The surface covered by this nanobody is mostly helical, mixing lysines, a glutamine and an aspartate with a strip of hydrophobic side chains. It belongs to a phospholipase A2 from a flowering plant. All structures and binding outcomes here come from computation, with no experimental measurement behind them.

Target sequence: MGGRGRAHGSSAMLLLFALLLSLVPSEGASPSRSRQQQVPCSKSCVAENCHTVGIRYGKYCGVGWTGCPGEKPCDELDACCKVHDECVGKQGVLNVECHEKFKGCIKKVKKSGKAGFSRKCPYETAMPTMIQGMDVAILFSQLGNKNIEL

Starting nanobody: QVQLQESGGGLVQAGGSLRLSCAASGQNLSDYVYGWFRQAPGKEREFVALIFWPIGFTYYADSVQGRFTISRDNAETTVYLQMNSLKPEDTAVYYCAARDTFSSLSEKAFDYWGQGTQVTVSS

Residues are numbered sequentially along each chain, without an antibody numbering scheme. CDR1, CDR2 and CDR3 are the binder's three variable loops. Each variant is made from the best design so far and compared with it.

F57G+F110L sharply reduces predicted binding. Phe57 in CDR2 rests against target Val136 and Phe140, while framework Phe110 has no consistent target contact. The variant cannot be placed reliably on the target. Glycine would leave that hydrophobic patch uncovered, but the effects of the two mutations cannot be separated.

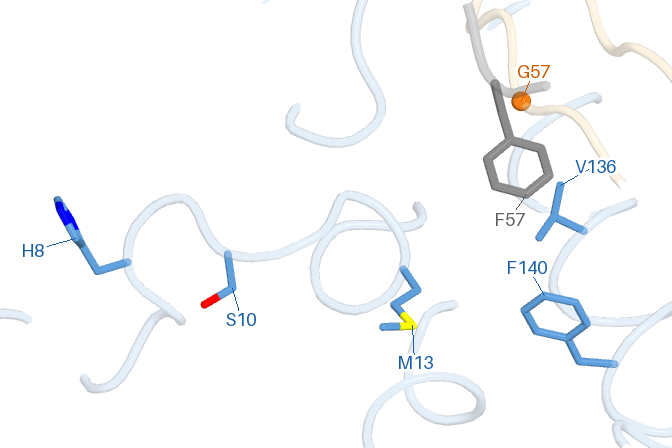
F57G near target Val136 and Phe140, with the old side chain in gray, the new residue in orange and target residues in blue. Each close-up shows one of several predicted models, with close polar atoms joined by dashes; the text counts only contacts that most of the models share.

With F52H+I55V, the modelled interface deteriorates greatly. In CDR2, Phe52 lies against target Gln132 and Val136, and Ile55 against target Thr129 and Gln132. No dependable binding geometry remains. A more polar ring and a shorter aliphatic side chain may fill this space poorly, though either could be responsible.

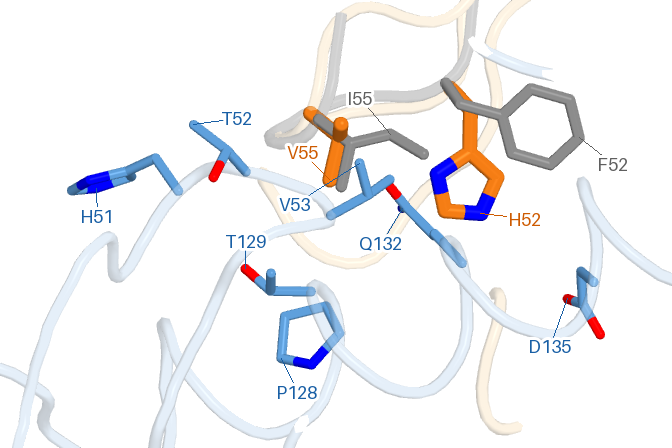
F52H+I55V overlaid on the earlier pose, beside target Thr129, Gln132 and Asp135.

S104F causes a large drop in predicted binding. Ser104 in CDR3 only grazes target Glu100 and Lys103, yet with phenylalanine the binder's placement becomes uncertain. A bulky nonpolar ring probably fits badly beside these charged residues.

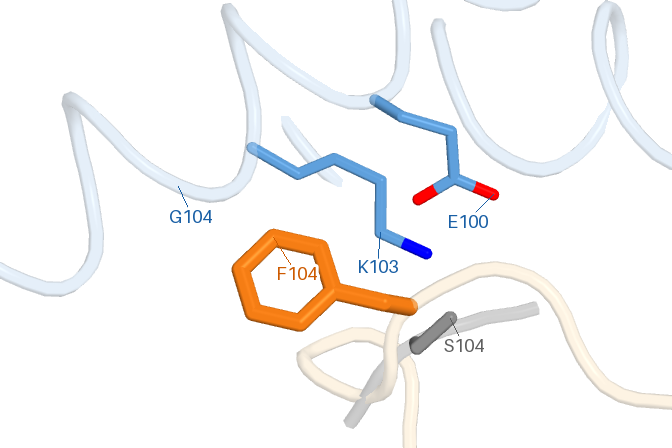
S104F beside target Glu100, Lys103 and Gly104.

F52L reduces predicted binding. Leucine at this CDR2 position keeps the contact with target Gln132 but loses the one with target Val136. Both side chains are hydrophobic, which suggests that reach and shape matter here.

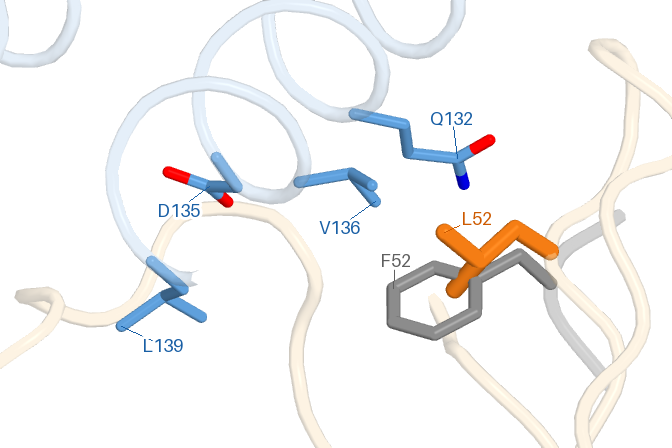
F52L with target Gln132, Asp135, Val136 and Leu139.

The modelled interface deteriorates with S30R+Y59F. In CDR1, Ser30 skims target Glu124 and Pro128, and arginine merely brushes target Gln132. In CDR2, Tyr59 touches target Arg6, Ala7, Phe140 and Leu150, whereas phenylalanine meets target Leu139. Binder Arg99 gains a salt bridge to target Asp135, but binder Asp31 loses its bridge to target Lys110. The losses may outweigh the gains, with neither mutation isolated as the cause.

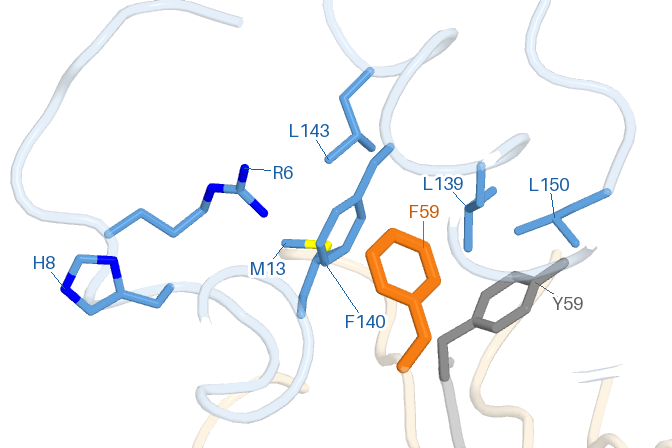
Y59F among target Arg6, Leu139, Phe140 and Leu150.

Predicted binding is much reduced by S103P. Ser103 in CDR3 makes a backbone hydrogen bond to target Lys103, and the proline variant has no trustworthy pose. Proline lacks an amide hydrogen and restricts the backbone, so it may disrupt the bond or the loop's shape.

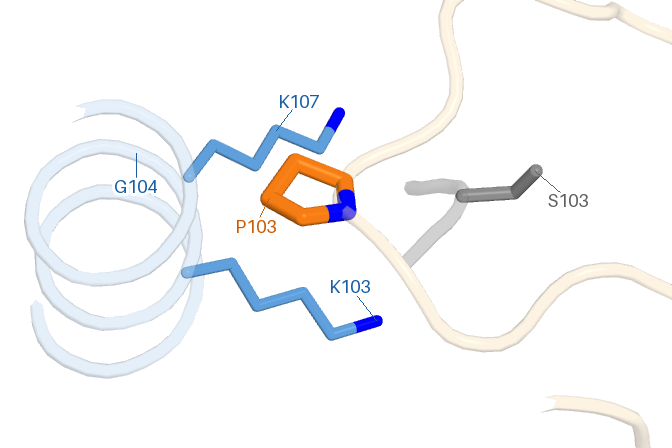
S103P overlaid on the earlier pose, near target Lys103, Gly104 and Lys107.

V33H lowers predicted binding. Val33 in CDR1 hardly reaches target Gln132, while histidine packs against target Asp135 and hydrogen-bonds to it. However, the binder shifts: its Phe47 and Tyr59 leave target Leu150, and its Pro54 leaves target Thr129. The new contacts apparently do not pay for the rearrangement.

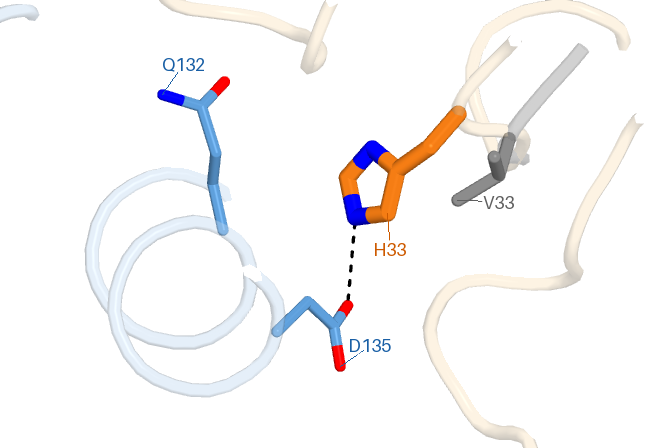
V33H next to target Gln132 and Asp135.

With W53Y+P54G, predicted binding is reduced. CDR2 position 53 keeps its backbone hydrogen bond to target Gln132. Gly54 also bonds to that residue, but gives up proline's packing against target His51, Pro128 and Thr129. The pose moves, and binder Thr101 loses its hydrogen bond to target Gln132. Lost packing and a looser loop are plausible causes, though the smaller ring at 53 may contribute.

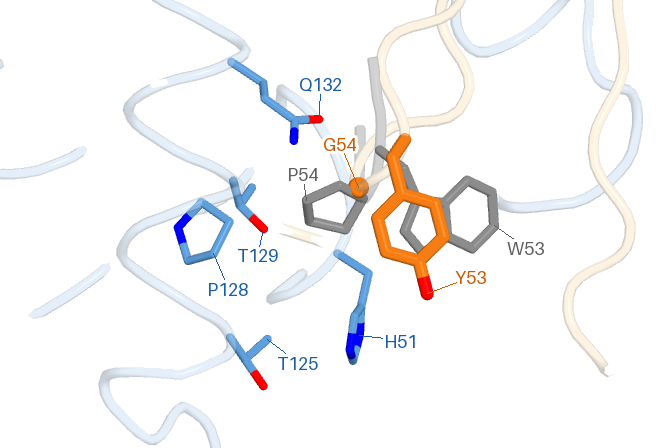
W53Y+P54G with target His51, Pro128, Thr129 and Gln132.

F110S makes the modelled interface deteriorate. Framework Phe110 has no steady partner on the target, and the variant's placement is unreliable, so contacts do not explain the result. The ring might support the neighboring CDR3 loop.

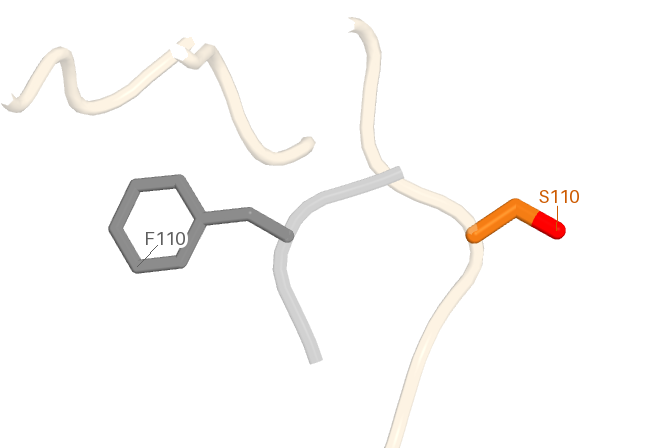
F110S overlaid on the earlier pose, with no target residue close enough to draw.

V33I+Y59Q strongly reduces predicted binding. Isoleucine enlarges a CDR1 residue at the fringe of target Gln132, and glutamine removes the CDR2 ring that meets target Arg6, Ala7, Phe140 and Leu150. No convincing pose emerges. Lost aromatic packing is a reasonable suspect, but so is crowding at binder position 33.

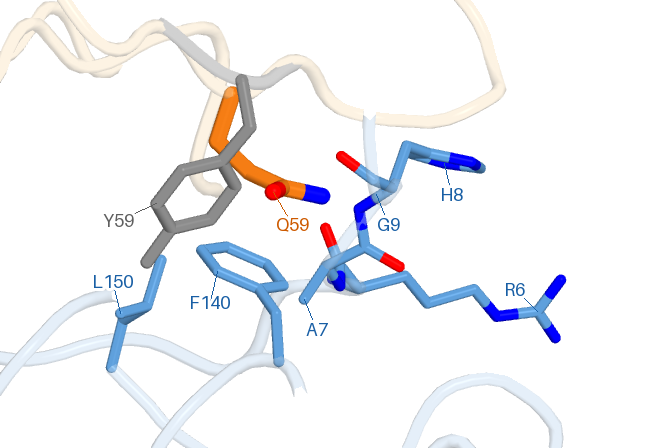
Y59Q overlaid on the earlier pose, near target Arg6, Ala7, Phe140 and Leu150.

F52Y improves predicted binding and becomes the best design so far. Tyrosine preserves this CDR2 position's packing against target Gln132 and Val136 and adds target Asp135, which also gains a salt bridge from binder Arg99. Binder Thr101 exchanges its hydrogen bond to target Gln132 for a backbone bond to target Lys103. The hydroxyl may suit the polar edge of this patch while the ring maintains its reach.

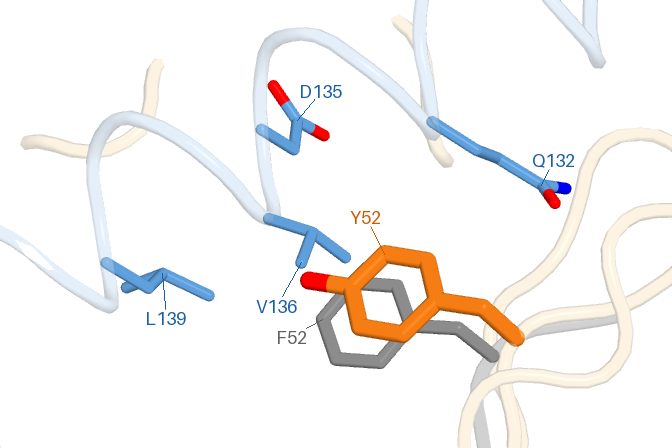
F52Y beside target Gln132, Asp135, Val136 and Leu139.

With Y52M+P54A, the modelled interface improves, and both CDR2 mutations are carried forward. Methionine drops the contact with target Asp135 but holds target Gln132 and Val136, the latter of which leucine misses. Where Pro54 touches target His51, alanine sits against target Pro128 and makes a backbone hydrogen bond to target Gln132. Binder Thr101 regains its bond to that glutamine as binder Trp53 loses its own. A flexible hydrophobic chain and a small neighbor may seat the loop better, but the credit belongs to the pair.

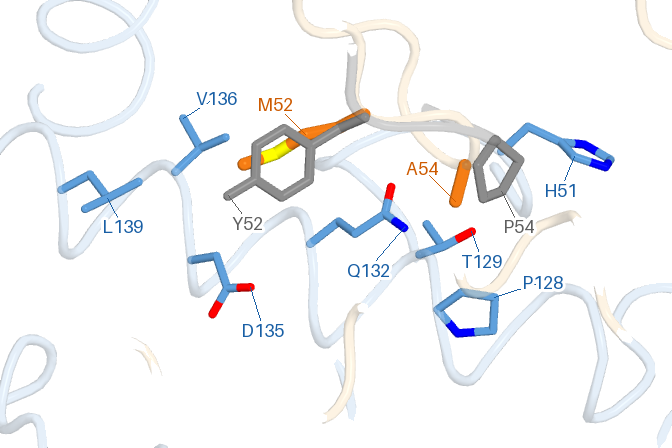
Y52M+P54A with target His51, Pro128, Gln132, Asp135 and Val136.

Predicted binding falls steeply with I55Y+F57S. In CDR2, Ile55 packs against target Val53, Thr129 and Gln132. Tyrosine loses the glutamine contact but adds target Thr52 and Gly133, plus a hydrogen bond to the backbone of target Thr129. Phe57, now against target Leu16 and Val136, gives way to a serine with no lasting contact, and the binder shifts. Both variants that remove Phe57 fare badly, suggesting that its ring matters, although neither tests it alone.

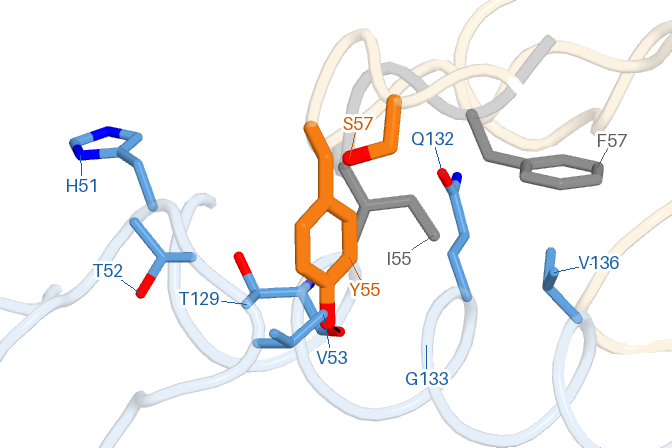
I55Y+F57S near target Thr52, Val53, Thr129, Gly133 and Val136.

Predicted binding is improved by T101S, which joins Met52 and Ala54 in the best design so far. Thr101 in CDR3 packs against target Pro128 and Gln132, hydrogen-bonds to the latter, and makes a backbone bond to target Lys103. Serine simply hydrogen-bonds to that lysine. Meanwhile, binder Trp53 recovers its backbone bond to target Gln132, and binder Phe57 reaches target Leu139. Removing a methyl group may let the loops settle more favorably.

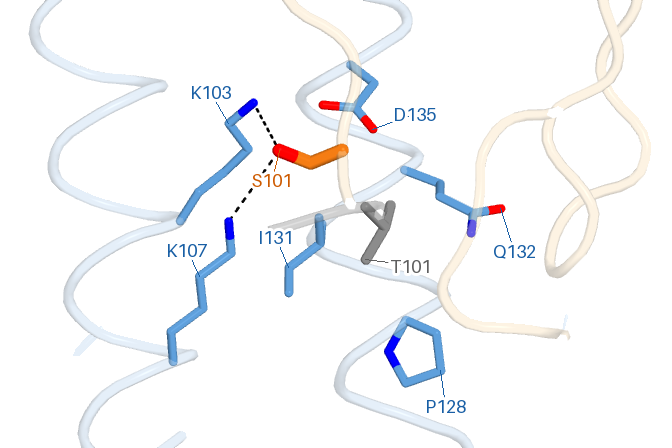
T101S among target Lys103, Pro128, Gln132 and Asp135.

S101R makes the modelled interface deteriorate severely. It replaces the CDR3 serine that bonds to target Lys103, and the complex can no longer be modelled with confidence. Arginine is long and positively charged, so crowding and repulsion from target Lys103, Lys107 and Lys110 are both plausible.

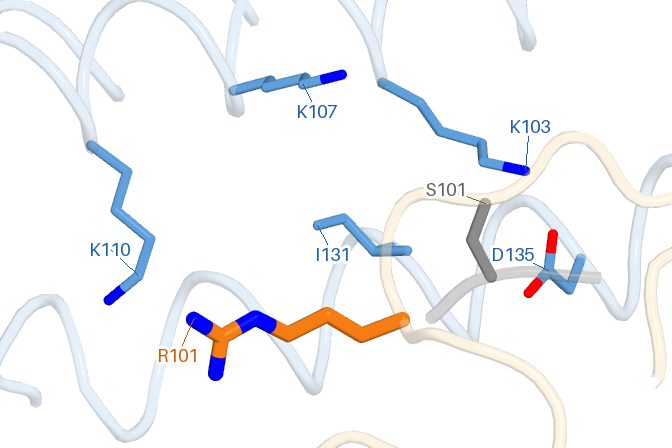
S101R near target Lys103, Lys107, Lys110 and Asp135.

Y32L+F102T greatly reduces predicted binding. Phe102 in CDR3 now lies against target Asp135, Ile138 and Leu139, with backbone hydrogen bonds to target Lys103 and Asp135. Threonine retains only the backbone bond to the aspartate, and the pose changes. In CDR1, Leu32 forms a backbone bond to target Gln132, which Tyr32 only grazes; binder Asp31 gains a similar bond and binder Ser30 loses one. The missing aromatic packing at 102 is the likelier cause, though it is not isolated.

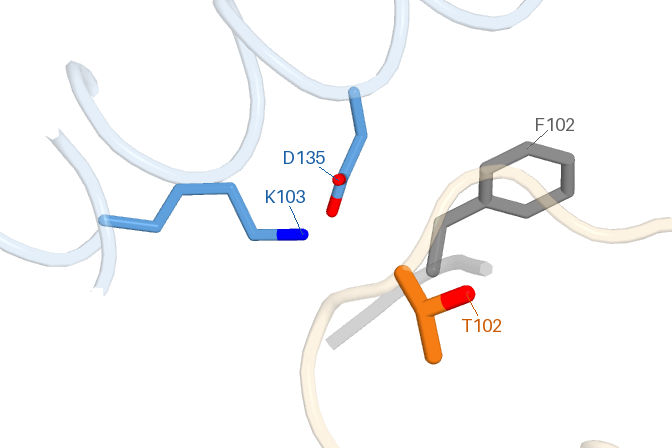
F102T beside target Lys103 and Asp135, with the old binder overlaid on the new pose.

With A54N+S103P, predicted binding is far lower. Asn54 in CDR2 keeps alanine's contacts and adds a hydrogen bond to target Thr129. In CDR3, Ser103 now makes a backbone bond to target Gln142, which proline trades for packing against target Asp135. The binder moves, and its Trp53 loses the bond to target Gln132. Since S103P alone is harmful in the starting design, proline is the stronger suspect.

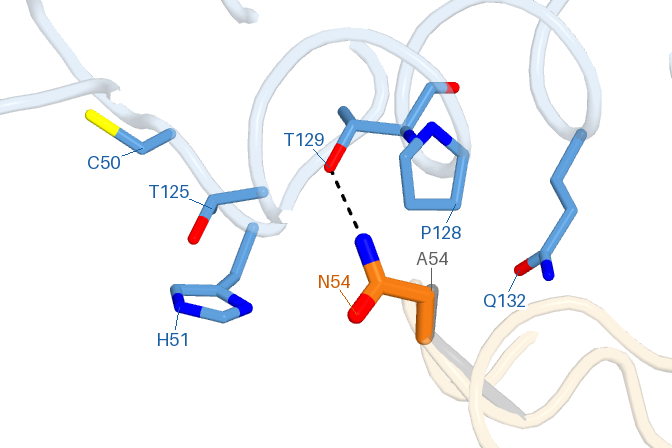
A54N near target Pro128, Thr129 and Gln132, with the old binder overlaid on the new pose.

The modelled interface deteriorates with D31N+Y59W. Neutral asparagine in CDR1 cannot keep the salt bridge from Asp31 to target Lys110 and makes only glancing contacts. In CDR2, tryptophan touches target Ala7 instead of tyrosine's partners, target Leu139 and Leu143, and the pose shifts. Either the lost charge pair or the displaced ring could account for the result.

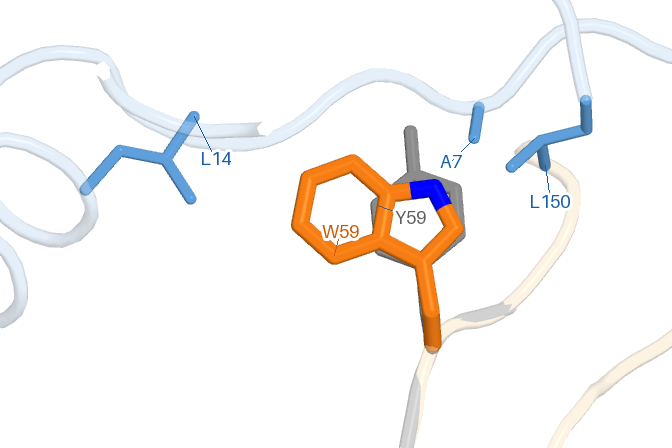
Y59W with target Ala7, Leu14 and Leu150, the old binder overlaid on the new pose.

The best design overall carries F52M+P54A+T101S. Its predicted binding is greatly improved over the start, and its interface is modelled with confidence.

Final nanobody: QVQLQESGGGLVQAGGSLRLSCAASGQNLSDYVYGWFRQAPGKEREFVALIMWAIGFTYYADSVQGRFTISRDNAETTVYLQMNSLKPEDTAVYYCAARDSFSSLSEKAFDYWGQGTQVTVSS

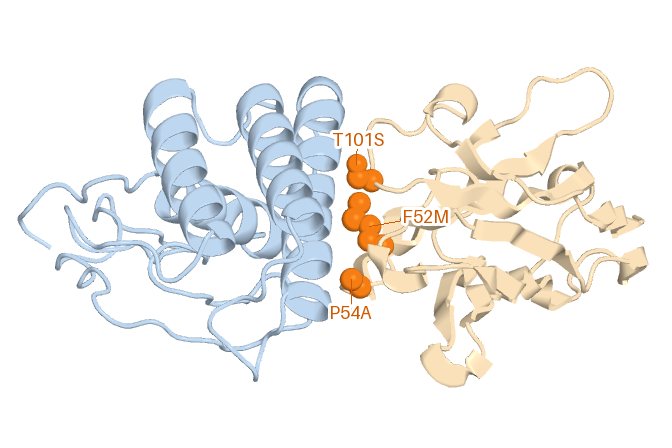
The whole final complex, with the target in pale blue, the binder in pale orange and the side chains changed by F52M+P54A+T101S as orange spheres.

The predictions favor a binder that surrounds target Gln132 with backbone hydrogen bonds, here from Ser30, Trp53, Ala54 and Ile55, and covers the hydrophobic strip beside it. Binder position 52 does best with a side chain that reaches target Val136, and methionine paired with alanine at 54 is the best combination tried. Aromatic rings cover the rest of the strip: binder Phe57 on target Val136, Leu139 and Phe140, binder Tyr59 on target Leu139 and Leu143, and binder Phe102 on target Ile138 and Leu139. The evidence for keeping these rings comes from their contacts and from paired mutations.

Near the target's lysines, the models favor an acidic residue at binder position 31 to pair with target Lys110, and a small hydroxyl side chain at 101 to bond with target Lys103. They disfavor arginine at binder position 101, proline at 103, phenylalanine at 104, histidine at 33 and leucine at 52, as well as serine in place of framework Phe110. An added hydrogen bond is no guarantee of better predicted binding, particularly when the binder shifts and gives up existing packing.